# Tuning a minibinder against a bacterial GIY-YIG domain protein

The target is a bacterial protein containing a GIY-YIG domain, a fold commonly found in nucleases. Its binding site combines a largely hydrophobic helical surface, a few strand residues and the C-terminal loop. The binder is a three-helix miniprotein of 68 residues.

Target sequence: MIETFRLYIEALHPAYERLVASTPFKYAELAEQVVPARGIYLLTEGGQHLYVGRSDSIRQRLRSHCAVSSTHHKAAFAFRLAREACGVPKASYRPEGSRADLMTQEKFRSAFEAQKARLREMDIRVVEEVDPNRQALLEMYVSIALGTPYNDFANH

Starting binder: MSKETLKSAEKLVEFAEKAKDPEIKKELVSIMRLKFLRKPKLAKNWEEMSDEEIIKRFKEVVEENKKQ

Predicted complex (target, then binder):
């Protein structure tokens, strides 16, 4: 166990460096890219790193985030961006302001569609990581090292 | 913060709490310290905190974010 943890930690920075140094691509280019199945993906807009995620099916996760047809269940980042754009950034356990309630509002649905379109214009970087424990550690490492705002903790 | 990111943060806490090797624990804690460097409001006086205090505070922040 101790030796396994040491190997995990020693791999974090090299994987982070490979991710950041990789040539970015756009969602429209996804079909032409060699993309690992398992690992970490990073979304960047205008030179600012916004969001890092992990997946065992990176192609499918990127389609879930970006595809025109993706529902608010699949396109969670776009949904969060829409909440921010509409001034309702906090989740609600009440029916008013719930995810389902927000999607009944035409103004919010339009914001959601705009945020999915925004995601399709972002830069995507990927790095392979097949081990689920190392994926989790790498996601945290990357998000903290880059200060990605959409992986950030809220103040209370 | 997404459910995926929160689960990853919980895993970081788990590894830091369970680490027996002091060098590995220190490296895991350094990731947490970098977070507090970038966002000091999460842990005032973080520079004066021990590694165990850092783990405790990071865990508290994760738990607070799970309730949102």
């Amino acid at each position: 166990m101790i030796e396994t943890f040491r190997l995990y930690i020693e791999a974090l920075h090299p994987a982070y460096e490979r991710l950041v140094a990789s040539t970015p691509f756009k969602y429209a280019e996804l079909a032409e890219q060699v993309v690992p199945a398992r690992g970490i993906y990073l979304l960047t807009e205008g030179g600012q790193h916004l969001y890092v995620g992990r997946s065992d099916s990176i192609r499918q996760r990127l389609r879930s985030h970006c595809a025109v047809s993706s529902t608010h269940h699949k396109a969670a980042f776009a949904f969060r961006l829409a909440r921010e754009a509409c001034g309702v950034p906090k989740a609600s356990y009440r029916p008013e302001g719930s995810r389902a309630d927000l999607m009944t509002q035409e103004k919010f649905r339009s914001a959601f569609e705009a945020q999915k379109a925004r995601l399709r214009e972002m830069d995507i970087r990927v790095v392979e990581e097949v081990d689920p424990n190392r994926q989790a550690l790498l996601e945290m490492y990357v998000s903290i090292a880059l200060g990605t705002p959409y992986n950030d903790f809220a103040n209370h | 913060m997404s459910k995926e990111t929160l689960k990853s943060a919980e895993k970081l806490v788990e590894f830091a709490e369970k680490a027996k090797d002091p060098e590995i624990k220190k490296e895991l804690v350094s990731i947490m310290r970098l977070k507090f460097l970038r966002k000091p409001k999460l842990a005032k006086n973080w520079e004066e905190m021990s590694d165990e205090e850092i783990i405790k505070r990071f865990k508290e922040v994760v738990e607070e974010n799970k309730k949102q």

Binder helices 1 and 2 lie against the target's helices, from Phe5 and Ile9 across to Leu137, Met140 and Ile144. All three binder helices gather around target Phe153 in the terminal loop.

Each round makes one or more substitutions in the parent, the best design so far. All structures and outcomes here come from a structural model, so they are plausible predictions that no experiment has checked.

## Round 1: Val62 to Leu

Changing binder Val62 to Leu in helix 3 leaves predicted binding about the same. Both side chains pack against target Phe153, so the extra carbon brings no new partner, and binder Lys39 loses its hydrogen bond to the Phe153 backbone. The parent keeps Val62.

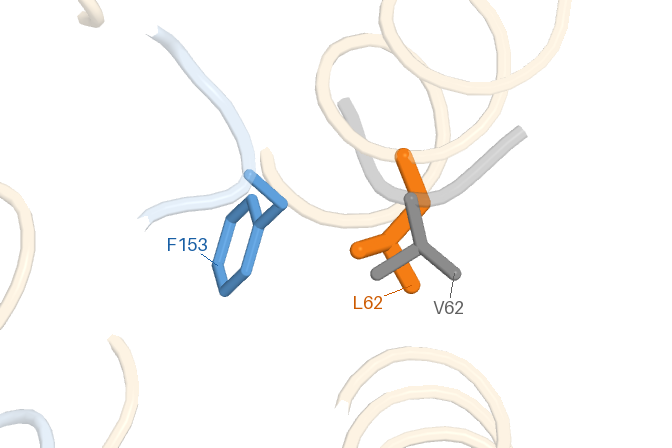
Binder Val62 to Leu beside target Phe153, with the old side chain in gray, the new one in orange and the target in blue. Throughout, dashed lines are the polar contacts of just the one model drawn; the description keeps to bonds found in a majority of the models.

## Round 2: Thr5 to Asn, Lys35 to Ala

Together, binder Thr5 to Asn and Lys35 to Ala make little predicted difference. In helix 1, Asn5 preserves the threonine's hydrogen bonds to target Glu139 and Asn151. In helix 2, Ala35 still touches target Ile144 but gives up the contact with Phe153 and the salt bridge to Asp152. That bridge seems dispensable here, perhaps because binder Lys39 also pairs with Asp152. Neither substitution is kept.

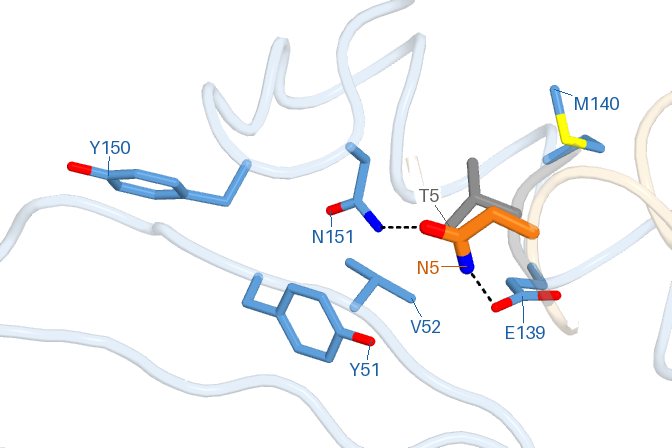
Binder Thr5 to Asn, with target Tyr51, Glu139, Met140 and Asn151.

## Round 3: Ser8 to Asn, Leu34 to Trp, Lys39 to Arg

Binder Ser8 to Asn, Leu34 to Trp and Lys39 to Arg bring a large predicted loss, and the model cannot place the variant reliably. In the parent, Ser8 hydrogen-bonds to target Arg54 and Glu139, Leu34 rests on target Ile144, and Lys39 pairs with target Asp152. Every replacement is larger, so crowding is plausible, though it cannot be traced to one position. The parent stands.

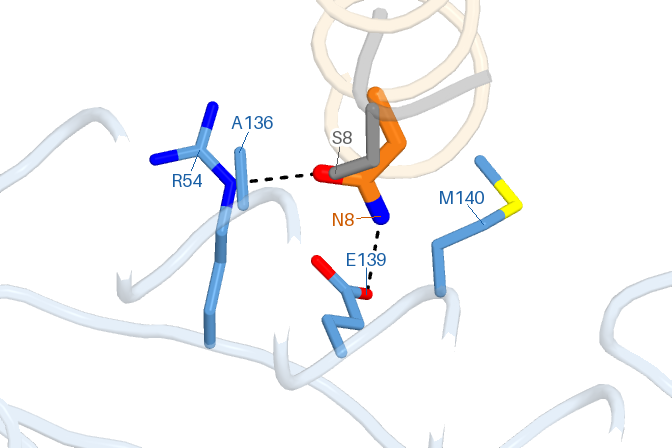
Binder Ser8 to Asn among target Arg54, Ala136, Glu139 and Met140.

## Round 4: Met1 to Leu

With binder Met1 changed to Leu, the predicted effect is neutral. This N-terminal residue stays against target Phe153 and trades contact with Asp152 for Asn151. A chain end can probably adjust to either hydrophobic side chain. Met1 remains.

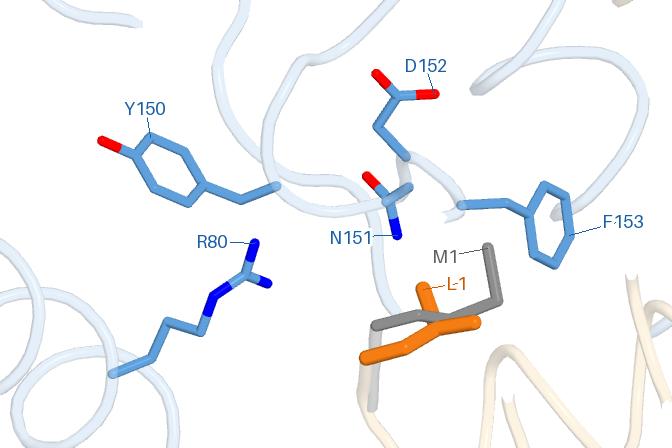
Binder Met1 to Leu near target Asn151, Asp152 and Phe153.

## Round 5: Thr5 to Arg

Binder Thr5 to Arg is predicted to weaken binding. The hydrogen bonds to target Glu139 and Asn151 disappear, and the new positive charge lies close to target Arg80. Binder Met1 also loses its packing on the target's terminal loop. Since Asn preserved those bonds in round 2, the position appears to suit a short, neutral, polar side chain. Thr5 stays.

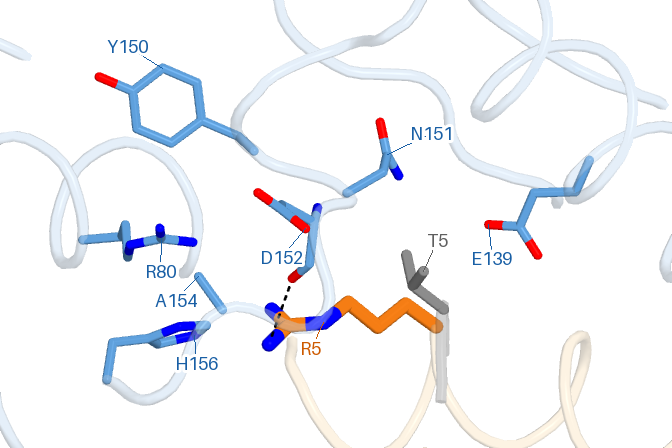
Binder Thr5 to Arg, with target Arg80, Glu139 and Asn151.

## Round 6: Phe15 to Leu, Lys35 to Arg, Glu64 to Asp

The predicted effect of binder Phe15 to Leu, Lys35 to Arg and Glu64 to Asp is negative, and the variant's position on the target is uncertain. In the parent, Phe15 covers target Phe5, Asn133 and Leu137, Lys35 reaches target Asp152, and Glu64 touches target His156. Each substitution preserves chemical class but alters shape or reach, and any could be responsible. All are dropped.

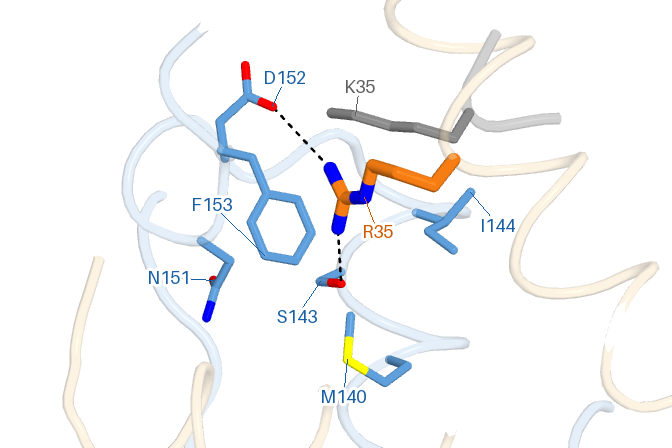
Binder Lys35 to Arg beside target Ile144, Asp152 and Phe153.

## Round 7: Ala9 to Leu, Lys35 to Gln

Pairing binder Ala9 to Leu with Lys35 to Gln is predicted to weaken binding greatly, leaving no dependable model of the complex. Ala9, in helix 1, fits against target Met140 and Phe153, where leucine may lack room. Gln35 removes a charge, but so did Ala35 in round 2 at no evident cost. Suspicion therefore leans toward Leu9, although it is not tested alone. The parent is unchanged.

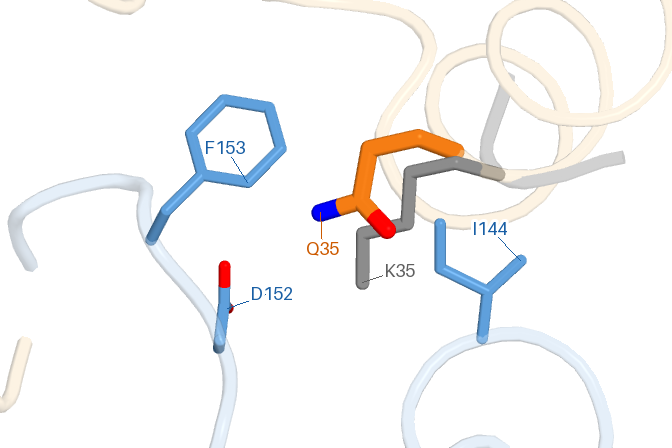
Binder Lys35 to Gln near target Ile144, Asp152 and Phe153.

## Round 8: Glu23 to Arg

Binder Glu23 to Arg, in helix 2, has essentially no predicted effect. A salt bridge with target Arg6 gives way to neighboring positive charges, which would normally be unfavorable. At this edge of the site, water and side-chain flexibility may soften the repulsion. Glu23 is retained.

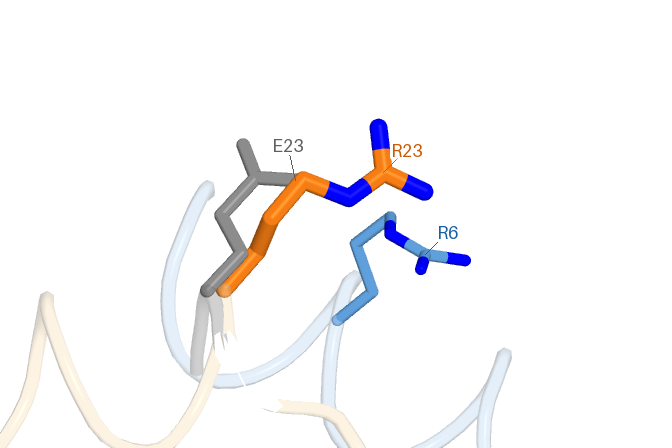
Binder Glu23 to Arg next to target Arg6.

## Round 9: Arg38 to Gln

Changing binder Arg38 to Gln, at the end of helix 2, gives a predicted gain. Both residues hydrogen-bond to the backbone of target Ile144, but glutamine packs against Ile144 itself, whereas arginine lies against Gly147. Binder Leu28 also picks up contact with target Phe5. A shorter, neutral donor may sit more comfortably beside this hydrophobic helix. The variant becomes the parent.

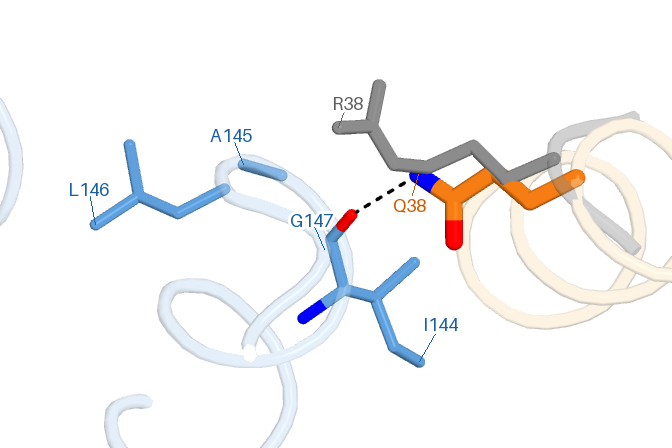
Binder Arg38 to Gln beside target Ile144, Ala145, Leu146 and Gly147.

## Round 10: Phe15 to Leu, Leu28 to Tyr, Lys35 to Ala

A variant with binder Phe15 to Leu, Leu28 to Tyr and Lys35 to Ala is predicted to bind more weakly. Leu15 no longer reaches target Phe5, Tyr28 adds contact with target Leu137, and Ala35 lets go of target Asp152 and Phe153. Binder Leu12, Ile31 and Val62 also lose packing against target Met140, Tyr141 and Phe153, respectively. These scattered losses suggest a poorer fit across the hydrophobic surface. The substitutions are discarded.

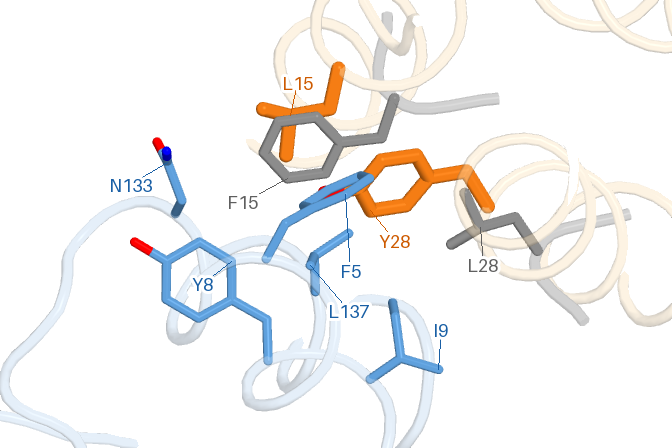
Binder Phe15 to Leu and Leu28 to Tyr, with target Phe5, Ile9, Asn133 and Leu137.

## Round 11: Val61 to Arg

Binder Val61 to Arg produces a large predicted loss, with no trustworthy placement on the target. In the parent, this helix 3 valine packs against target Phe153. Arginine is much longer and charged, but without a reliable structure the reason it fares poorly in this parent is unclear. The substitution is not adopted in this round.

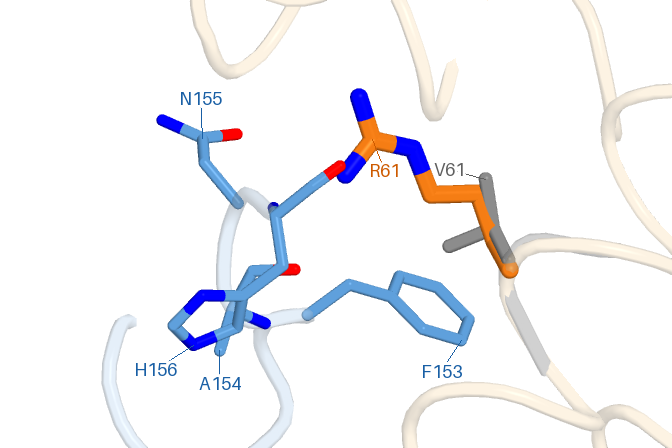
Binder Val61 to Arg, overlaid on the parent's pose near target Phe153, Asn155 and His156.

## Round 12: Lys11 to Phe, Phe15 to Leu, Phe58 to Tyr

For binder Lys11 to Phe, Phe15 to Leu and Phe58 to Tyr, the predicted effect is strongly negative, and the binding geometry is unresolved. Phe11 puts a rigid ring where flexible lysine meets target Ala136, while Tyr58 adds a hydroxyl to a ring that packs on target Phe153. Leu15 recurs in the predicted losses of rounds 6, 10 and 12, which is suggestive, but it always has company. None is carried forward.

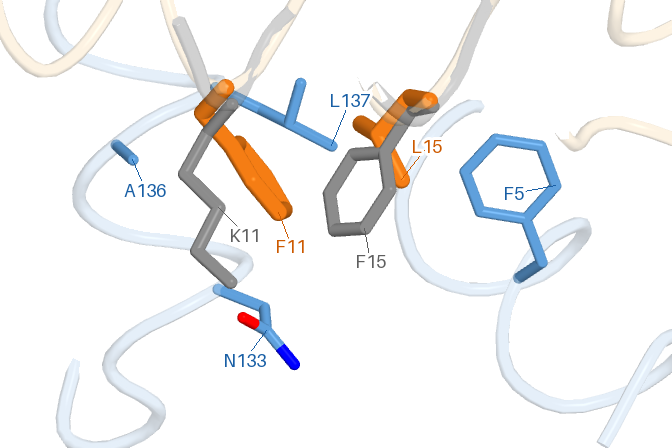
Binder Phe15 to Leu and Lys11 to Phe, overlaid on the parent's pose with target Phe5, Asn133, Ala136 and Leu137.

## Round 13: Glu27 to Val, Asn65 to Lys

Binder Glu27 to Val with Asn65 to Lys is predicted to bind far more weakly, and the model settles on no clear arrangement. In the parent, Glu27 lies against target Ile9, while Asn65 touches target Phe153 and hydrogen-bonds to the Ala154 backbone. Lysine may be unable to reproduce the short amide's geometry, though Val27 could also contribute. Both original residues stay.

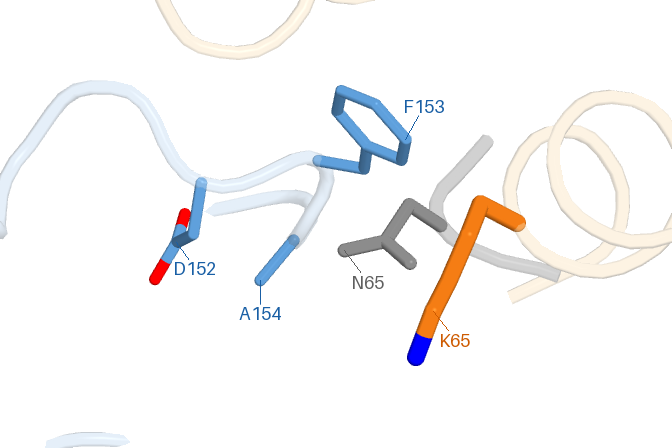
Binder Asn65 to Lys beside target Asp152, Phe153 and Ala154.

## Round 14: Leu12 to Phe, Phe58 to Leu

A large predicted loss follows binder Leu12 to Phe and Phe58 to Leu, with the complex too uncertain to inspect. The parent's Leu12 packs on target Leu137 and Met140, and its Phe58 on target Phe153. The pair preserves overall composition but could overfill one spot and leave a gap at the other, so hydrophobic character alone seems insufficient. The parent is kept.

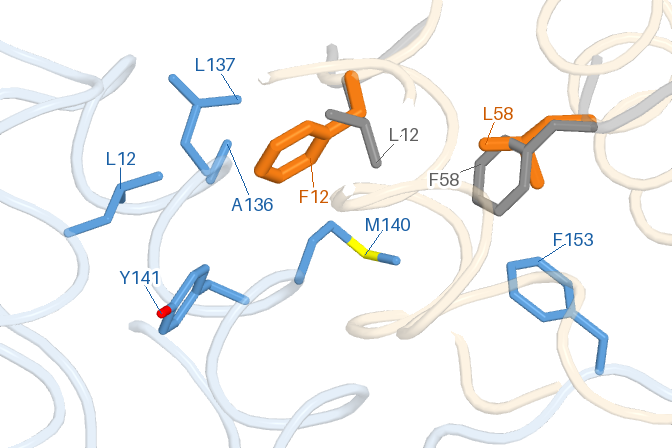
Binder Leu12 to Phe and Phe58 to Leu, overlaid on the parent's pose with target Leu137, Met140, Tyr141 and Phe153.

## Round 15: Ser8 to Thr, Lys11 to Ser, Phe58 to Thr

Binder Ser8 to Thr, Lys11 to Ser and Phe58 to Thr are together predicted to weaken binding sharply, and no credible complex emerges. Thr8 adds a methyl where serine nestles against target Ala136, Glu139 and Met140. Ser11 shortens the side chain facing target Ala136, and Thr58 removes the ring beside target Phe153, possibly disturbing the binder's own core. Their effects cannot be separated, and all are set aside.

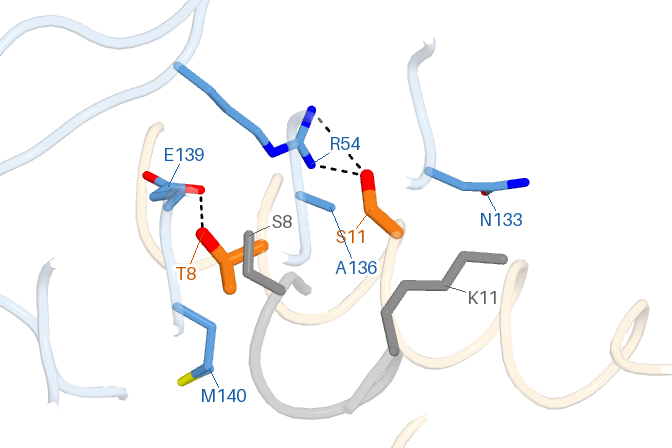
Binder Ser8 to Thr and Lys11 to Ser, with target Arg54, Asn133, Ala136 and Glu139.

## Round 16: Ile24 to Ala, Leu37 to Glu, Val61 to Arg

With binder Ile24 to Ala, Leu37 to Glu and Val61 to Arg, the predicted effect is positive. In helix 2, Ile24 packed on target Phe5 and Arg6, whereas Ala24 only grazes Phe5 and Ile9. Position 37 has no consistent target contact before or after. Arg61 packs on target Phe153 as valine did, presumably through its carbon chain.

The contacts do not explain the improvement, especially as binder Ala9 and Leu28 also lose some packing. Arg61 alone gave a large predicted loss in round 11, so its effect evidently depends on the accompanying substitutions. All three enter the new parent.

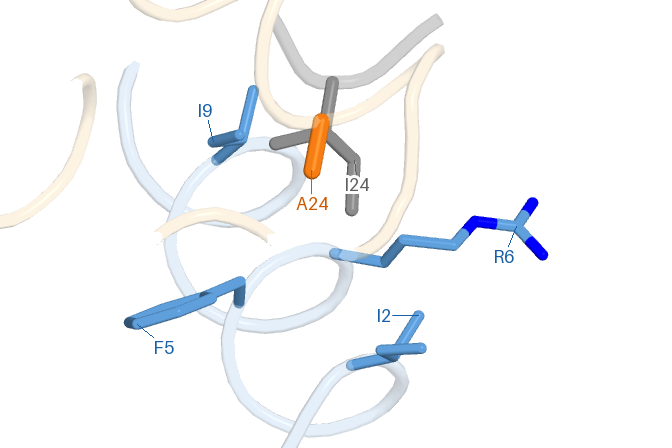
Binder Ile24 to Ala near target Ile2, Phe5, Arg6 and Ile9.

## Round 17: Ala19 to Gly, Ile31 to Lys

Binder Ala19 to Gly with Ile31 to Lys is predicted to strengthen binding. Loop position 19 only brushes target Phe5 in either form. In helix 2, Lys31 keeps the contact with target Tyr141 and adds Ile144, probably using its long carbon chain. Binder Lys11 gains a hydrogen bond to target Asn133, and binder Asp21 now touches target Phe5. Glycine may let the loop settle differently, but the credit belongs to the pair, and both are carried forward.

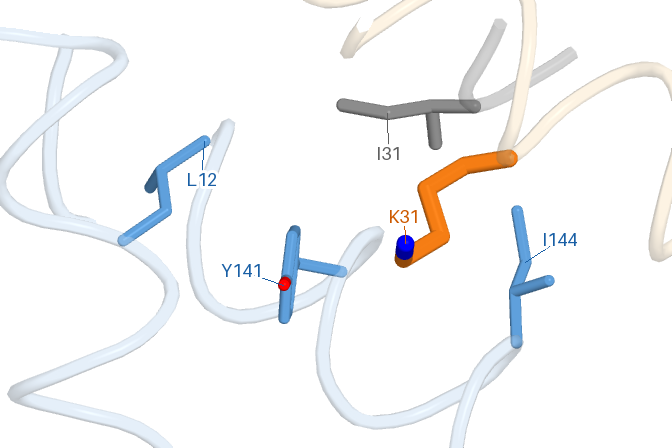
Binder Ile31 to Lys beside target Leu12, Tyr141 and Ile144.

## Round 18: Lys31 to Asn, Leu42 to Ile

Binder Lys31 to Asn and Leu42 to Ile give a large predicted loss, leaving the binder's placement in doubt. Asparagine lacks the hydrocarbon that both Ile and Lys present to target Tyr141. Ile42 moves a branch toward the backbone in the loop where leucine meets target Phe153 and His156. Either could spoil the packing, and neither is kept.

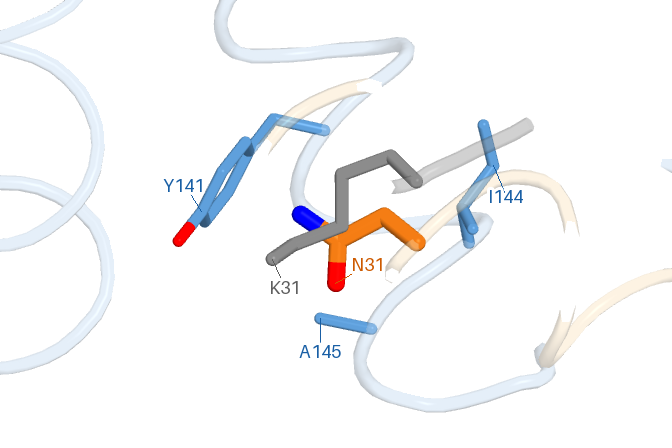
Binder Lys31 to Asn near target Tyr141, Ile144 and Ala145.

## Round 19: Lys7 to Trp

Binder Lys7 to Trp, in helix 1, is predicted to bind much more weakly, and the model finds no convincing complex. Lys7 makes only glancing contact with target Arg54, so lost contacts hardly explain this. The bulky indole may disturb the nearby polar patch or the binder's helix. Lys7 stays.

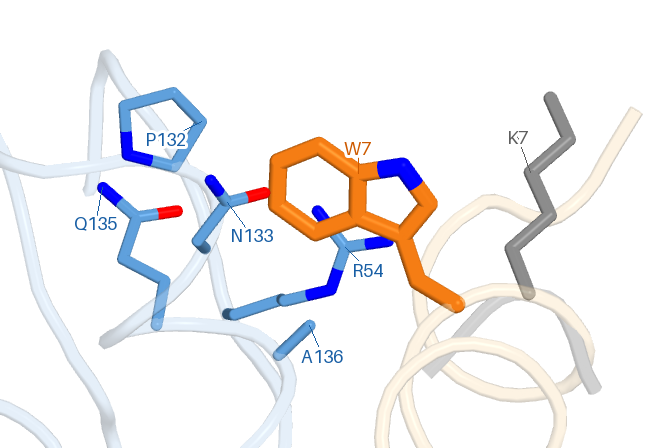
Binder Lys7 to Trp, overlaid on the parent's pose near target Arg54, Asn133, Gln135 and Ala136.

## What this target wants from a binder

The best design comes from round 17 and is predicted to bind far more tightly than the start, with a confidently modelled interface. It carries Ala19 to Gly, Ile24 to Ala, Ile31 to Lys, Leu37 to Glu, Arg38 to Gln and Val61 to Arg.

Final binder: MSKETLKSAEKLVEFAEKGKDPEAKKELVSKMRLKFEQKPKLAKNWEEMSDEEIIKRFKERVEENKKQ

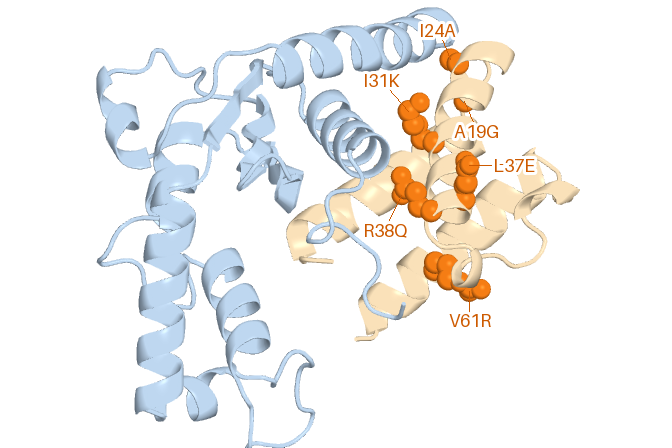
The final complex, with the target in pale blue, the binder in pale orange and side chains that differ from the start as orange spheres.

The predictions favor closely fitted nonpolar packing on the target's helices. Binder Ala9 and Leu12 meet target Met140, Leu12 and Phe15 cover target Leu137, and Phe15, Ala24 and Leu28 lie against target Phe5. Target Tyr141 and Ile144 suit a substantial carbon chain at binder position 31, even one with a charged tip. Target Phe153 is enclosed by binder residues including Leu42, Phe58, Val62 and Asn65. Every variant that replaces binder Phe15 or Phe58 is a predicted loss, although neither is changed alone.

For polar contacts, the predictions favor compact, neutral side chains: binder Thr5 and Ser8 at target Glu139, Gln38 at the target's Ile144 backbone, and Asn65 at its Ala154 backbone. The salt bridges from binder positions 23 and 35 appear less important.

The clearest things to avoid are Arg at binder position 5, near target Arg80, and Trp at position 7. Extra bulk at binder positions 8, 9 and 12 is also suspect, though that evidence comes from combinations. Arg61 is favored only alongside Ala24 and Glu37, so those substitutions are best kept together.